# Tuning a nanobody against an ABM domain-containing protein

The target, an ABM domain-containing protein: MDGTGRIGRLMMMRAQPGRGSELADALVRVAEGLRGFPGCELYLVSQDRSAPDTVRVTEVWADEAAAQAALAAPAADSTAPSVNDVLAMLAGPPERVDVVPLGGVGAGDAGR

The starting nanobody: EVQLVESGGGLVQAGGSLRLSCVASGIILDGHLNAWYRQPPGNERDWVATIKNAKLQYADSVKGRFTVSRDNAKNTLYLQMNSLEPEDTATYYCWDFNHNIWGQGTLVTVSS

The predicted pose of the binder on its target:
Amino acid sequence: MDGTGRIGRLMMMRAQPGRGSELADALVRVAEGLRGFPGCELYLVSQDRSAPDTVRVTEVWADEAAAQAALAAPAADSTAPSVNDVLAMLAGPPERVDVVPLGGVGAGDAGR
Amino acid sequence: EVQLVESGGGLVQAGGSLRLSCVASGIILDGHLNAWYRQPPGNERDWVATIKNAKLQYADSVKGRFTVSRDNAKNTLYLQMNSLEPEDTATYYCWDFNHNIWGQGTLVTVSS
Repeated sequence: MDGTGRIGRLMMMRAQPGRGSELADALVRVAEGLRGFPGCELYLVSQDRSAPDTVRVTEVWADEAAAQAALAAPAADSTAPSVNDVLAMLAGPPERVDVVPLGGVGAGDAGR
Repeated sequence: EVQLVESGGGLVQAGGSLRLSCVASGIILDGHLNAWYRQPPGNERDWVATIKNAKLQYADSVKGRFTVSRDNAKNTLYLQMNSLEPEDTATYYCWDFNHNIWGQGTLVTVSS
């Protein structure tokens, strides 16, 4: 409860040249599918202003189990990209930094 | 300690076959998103194949020639590579997305 078990991920994904906006749109659709998903506290998609083919995702999950359940869940609809579809758009592997969320504004605050 | 260790690389003539193995220790691969990537000499690491439960996906350049599989009893990811071409020459890496762990790679050289 007190922050024990909460996990965060900082994802950086580089699209194939010229496909940054397509990747960003795909990831926003992934985020839309997570609306109300149990334990998803933040899934923020951001396109790098200086490198438009680079897209970043900031994630906060209530615990590891929630993050794993989201990964296992089917796509929100038949046109939404899967994790595999996202990986296929990339110029290289996604970079992931696992972090411990310490707090902040807008990241799953209770009673807001 | 969590490790992924690739093996099975080597020198093979064009048209030949190889099977790569990726043995996991310290984690259980069952249910995970696992992938094979490859890094051709002087190039970036490129996506090859992904396995998640029963869902398999391949890069266009390897479809019909490569098969990814996982033996959960042996905690081992495989890449069967058939009809090898000189362009398949690369260091091959396995990846576990769920724990963000990479192997150290195994070199495949395809001679003409």

The target site combines helical residues (Q68, L71, V83, N84, D85, L87, A88), loop residues (A73, S82, P93, P94) and strand residues (M11, R96). Every structure and change in binding here comes from computation, not experiment. Each mutant modifies the incumbent, the best nanobody so far, so substitutions always refer to the binder.

## 1. What does K52R + N100T do?

Result: Predicted affinity is much lower. In the starting design, K52 in CDR2 and N100 in CDR3 hydrogen-bond to the target backbone at L71 and R96, respectively. The mutant cannot be placed reliably, so contacts cannot explain the loss.

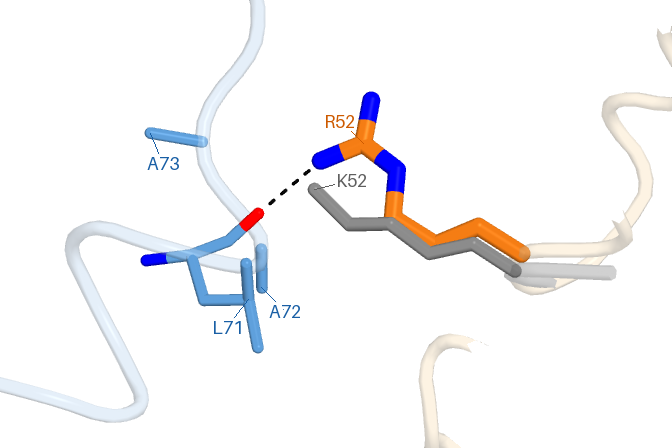
K52R near target L71, A72 and A73, with the old side chain gray, the new one orange and target residues blue. Only one of the repeated predictions is pictured each time, with dashes for its possible hydrogen bonds; a bond that most other predictions lack is treated as absent in the text.

## 2. How does F97Y + N100S fare?

Result: Predicted affinity is about unchanged, and the starting design stays. In CDR3, tyrosine preserves phenylalanine's contact with target L71 and its backbone bond to target R96. Serine loses position 100's hydrogen bond, perhaps offset by a new one between binder Q57 and target N84.

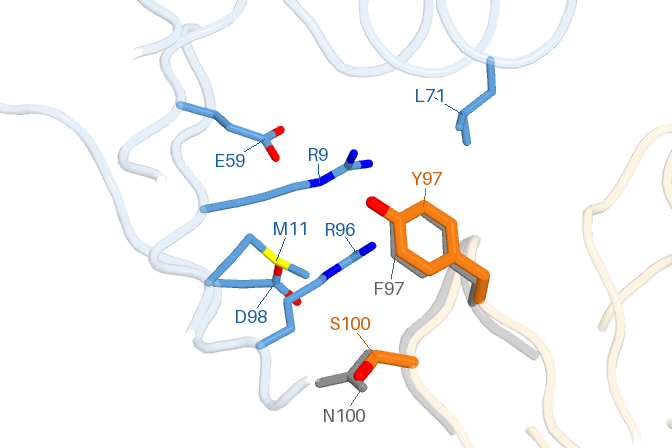
F97Y + N100S beside target M11, L71 and R96.

## 3. What about Q57N + N100G?

Result: This is expected to be a weaker binder. CDR2's N57 still rests against target N84, but glycine nearly loses touch with target R96, and binder L33 leaves target V83. Reduced packing may be the cost.

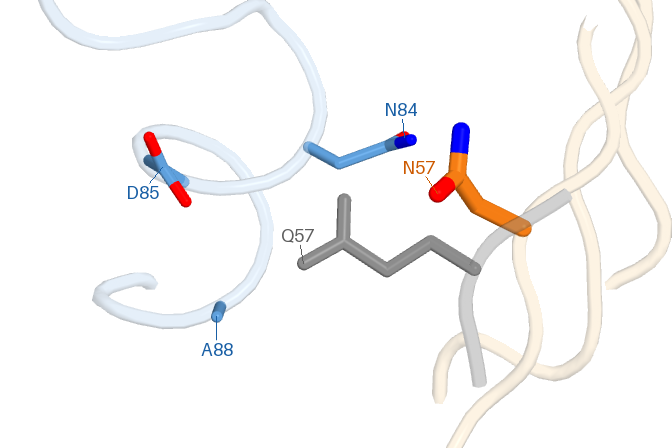
Q57N beside target N84, D85 and A88.

## 4. What follows from L33F + N100K?

Result: Predicted affinity falls sharply. CDR1's L33 sits against target L71 and V83, but the mutant has no dependable binding geometry. A ring might crowd that patch, or lysine might repel target R96.

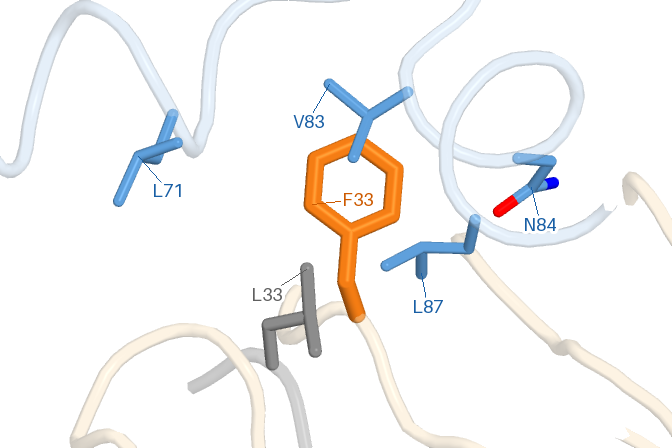
L33F near target L71, V83 and L87.

## 5. How does L33I + N100D compare?

Result: Predicted affinity is higher, making this the incumbent. Isoleucine retains target L71 and V83, and binder F97 now reaches V83 too. Aspartate lies against target R96 without the old hydrogen bond. Closer hydrophobic packing or complementary charge could contribute.

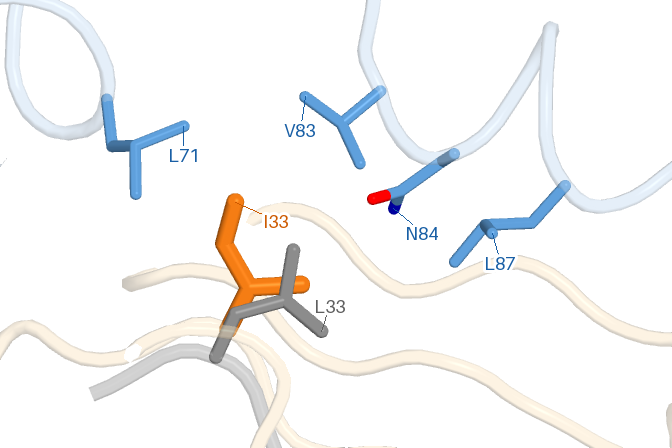
L33I beside target L71, V83 and L87.

## 6. What does I33V + D100N do?

Result: Predicted affinity drops. The shorter valine keeps target V83 but loses target L71. Asparagine still touches target R96, though without a negative charge. Either change could be responsible.

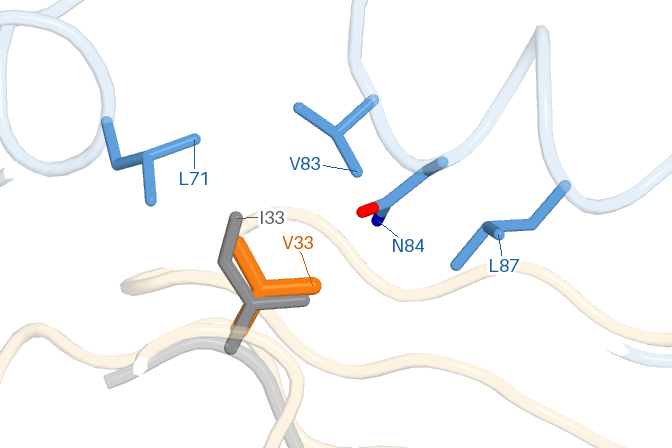
I33V near target L71, V83 and L87.

## 7. What happens with I33L + K55L?

Result: A weaker binder is expected. Position 33 loses target L71, and binder F97 loses target V83. In CDR2, leucine cannot replace K55's hydrogen bond to target S82 and only grazes the surface.

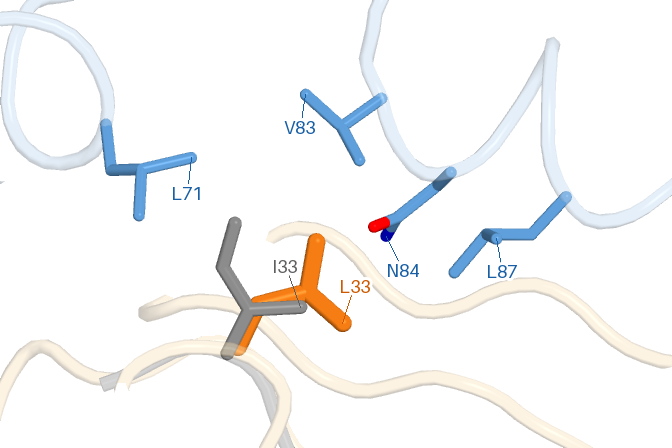
I33L beside target L71, V83 and L87.

## 8. How does T50S + K52M fare?

Result: Predicted affinity rises, and both CDR2 substitutions join the incumbent. Serine hydrogen-bonds to target N84, which threonine merely touched. Methionine trades lysine's bond to the target L71 backbone for packing against target S82 and N84, while binder K55's backbone also bonds to N84. Better engagement of this asparagine plausibly explains the gain.

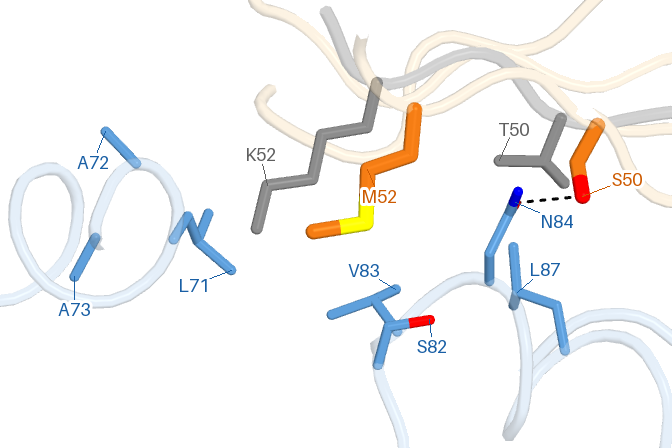
T50S + K52M among target L71, S82 and N84.

## 9. What about S50H + Q57S?

Result: This mutant is expected to bind far more weakly. Histidine touches target L87 but gives up the bond to target N84. The short S57 loses glutamine's bond to target D85. Binder K55's bond to N84 and M52's contact with target S82 also vanish, suggesting broad disruption of CDR2.

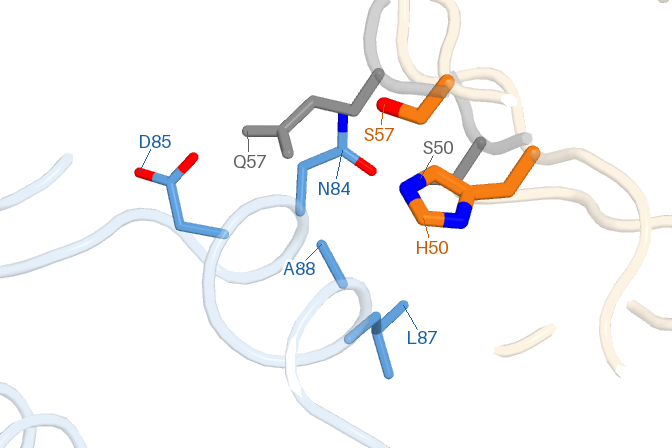
S50H + Q57S beside target N84, D85 and L87.

## 10. What follows from W95I + N98M?

Result: Predicted affinity is far lower. In the incumbent's CDR3, W95 lies against target L87 and P94, while N98 hydrogen-bonds to target Q68 and R96. Removing a broad ring and a polar amide could undermine both patches, though the mutant's placement is too uncertain to tell.

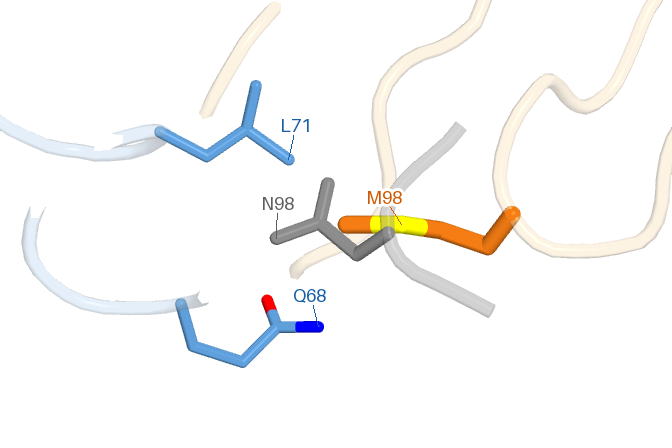
N98M near target Q68 and L71.

## 11. What does I33L + S50K do?

Result: Much weaker binding is predicted. No trustworthy complex emerges, so any explanation is tentative: a long, charged lysine may not fit where serine bonds to target N84.

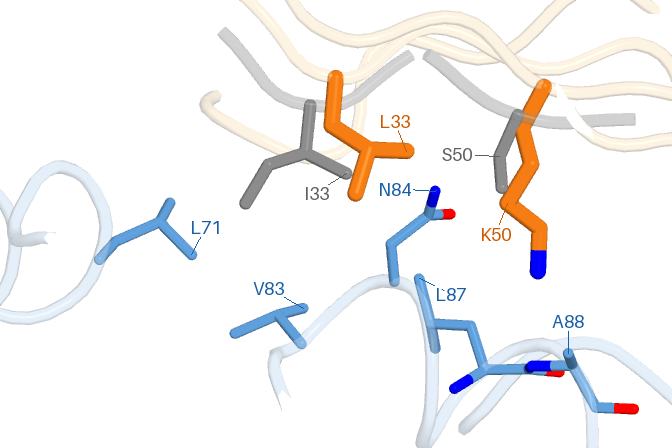
I33L + S50K near target V83, N84 and L87.

## 12. How does I33L + M52Y compare?

Result: Predicted affinity drops steeply. Leucine keeps target V83 and adds L87. Tyrosine keeps target N84 and bonds to the target L71 backbone, but loses target S82. These contacts do not explain so large a decline.

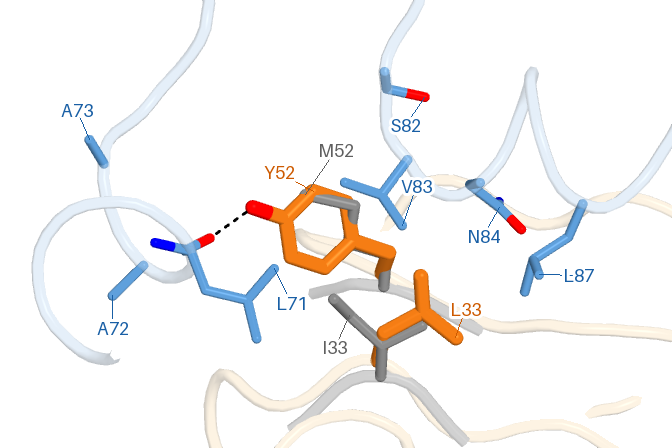
I33L + M52Y among target L71, S82, V83 and N84.

## 13. What happens with M52I + Q57M?

Result: Predicted affinity is lower. Branched isoleucine makes little contact where methionine lay against target S82 and N84. M57 touches target N84 and D85 but lacks the amide that hydrogen-bonded to D85, probably making it a poorer partner for an acid.

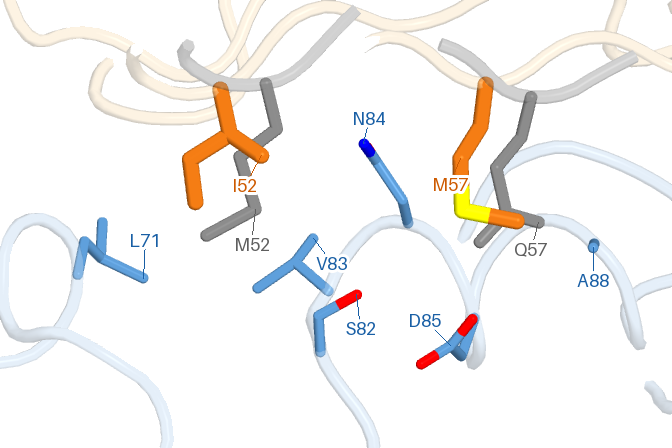
M52I + Q57M beside target S82, N84 and D85.

## 14. What about M52G + Q57N?

Result: This is expected to be a stronger binder, and it becomes the incumbent. G52's backbone hydrogen-bonds to target N84, and N57 bonds to both target N84 and D85. Binder N53 gains bonds to the target backbone at L71 and A73, plus contact with target S82. Glycine may let the loop settle closer, although its effect cannot be separated from N57's.

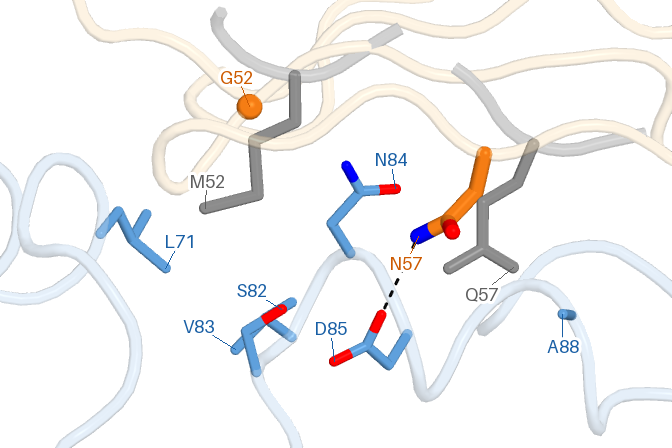
M52G + Q57N among target L71, S82, N84 and D85.

## 15. How does A35L + I51W fare?

Result: Predicted affinity declines. In CDR1, leucine reaches target L87, which alanine only grazed, while CDR2's position 51 stays marginal. Binder W95 loses L87, and binder F97 loses target P94 while gaining a backbone bond to target R96. The added bulk may displace CDR3.

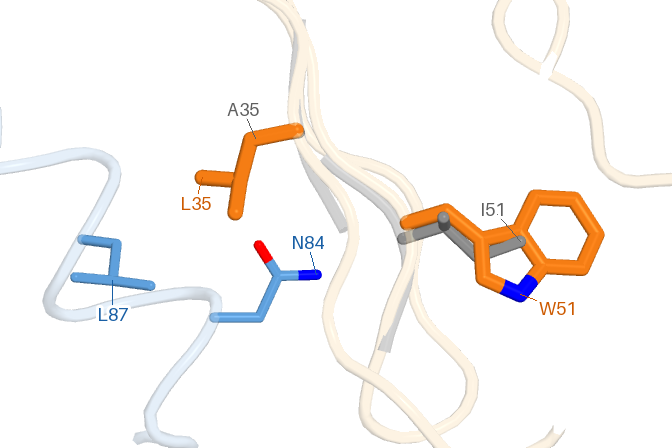
A35L + I51W near target N84 and L87.

## 16. What does F97L + D100Y do?

Result: Predicted affinity is similar, so the incumbent stays. Leucine gives up most of F97's packing against target M11, L71, V83 and P94, and binder I33 loses L71. Tyrosine may compensate by lying along target P94, E95 and R96 and bonding to the P94 backbone.

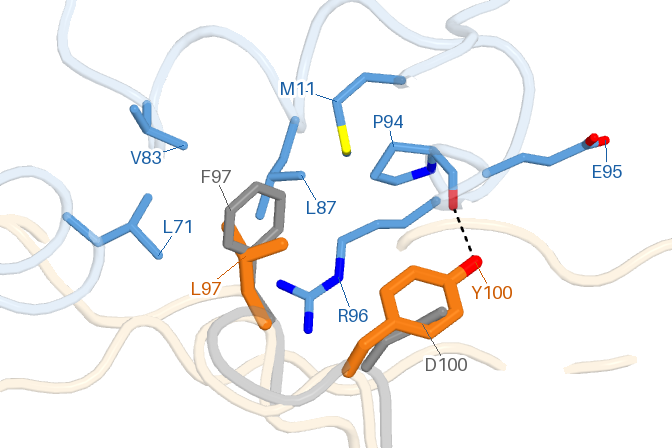
F97L + D100Y among target L71, V83, P94 and R96.

## 17. What happens with G52K + F97H?

Result: Weaker binding is expected. Lysine takes over binder N53's bonds to the target backbone at L71 and A73, but glycine's bond to target N84 disappears. The smaller, more polar histidine loses target M11 and P94, and binder I33 loses L71. Either substitution could account for the drop.

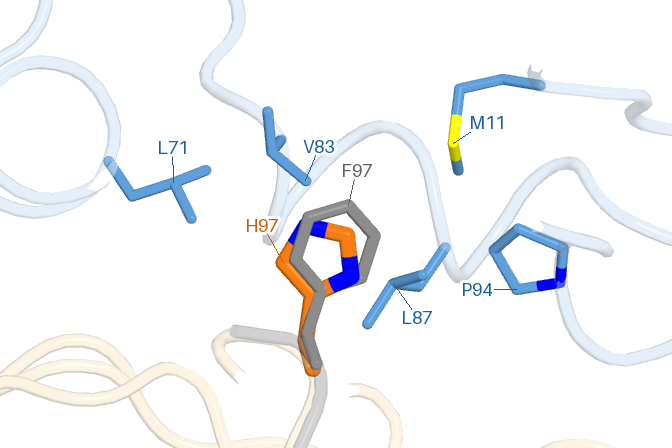
F97H beside target M11, L71, V83 and P94.

## What this target wants

The best design is mutant 14, carrying L33I + T50S + K52G + Q57N + N100D. Its predicted affinity is far higher than the starting design's, and its interface is modelled with confidence.

Final sequence: EVQLVESGGGLVQAGGSLRLSCVASGIILDGHINAWYRQPPGNERDWVASIGNAKLNYADSVKGRFTVSRDNAKNTLYLQMNSLEPEDTATYYCWDFNHDIWGQGTLVTVSS

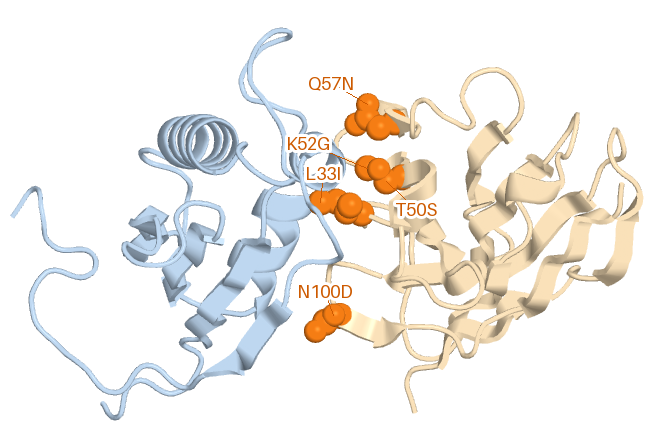
The final complex, with the target pale blue, the binder pale orange and side chains that differ from the start as orange spheres.

Because substitutions come in pairs, preferences at single positions are inferences. Against hydrophobic target L71 and V83, the predictions favor isoleucine at binder position 33 and a large aromatic ring at 97, though leucine at 97 is tolerated alongside Y100. Binder W95 covers target L87 and P94, while framework Y37 and W102 meet target P93, and framework W47 meets target A88.

Around target N84 and D85, they favor compact hydrogen-bonding partners in CDR2: S50, the G52 backbone, N53 and N57, with K55 forming a salt bridge to D85. Binder N98 supplies an amide for target Q68, and aspartate at 100 plausibly suits the positive target R96.

The predictions argue against bulky residues at binder position 50, enlarging 35 and 51 together, replacing W95 and N98 together, and swapping the polar side chains at 55 or 57 for hydrophobic ones.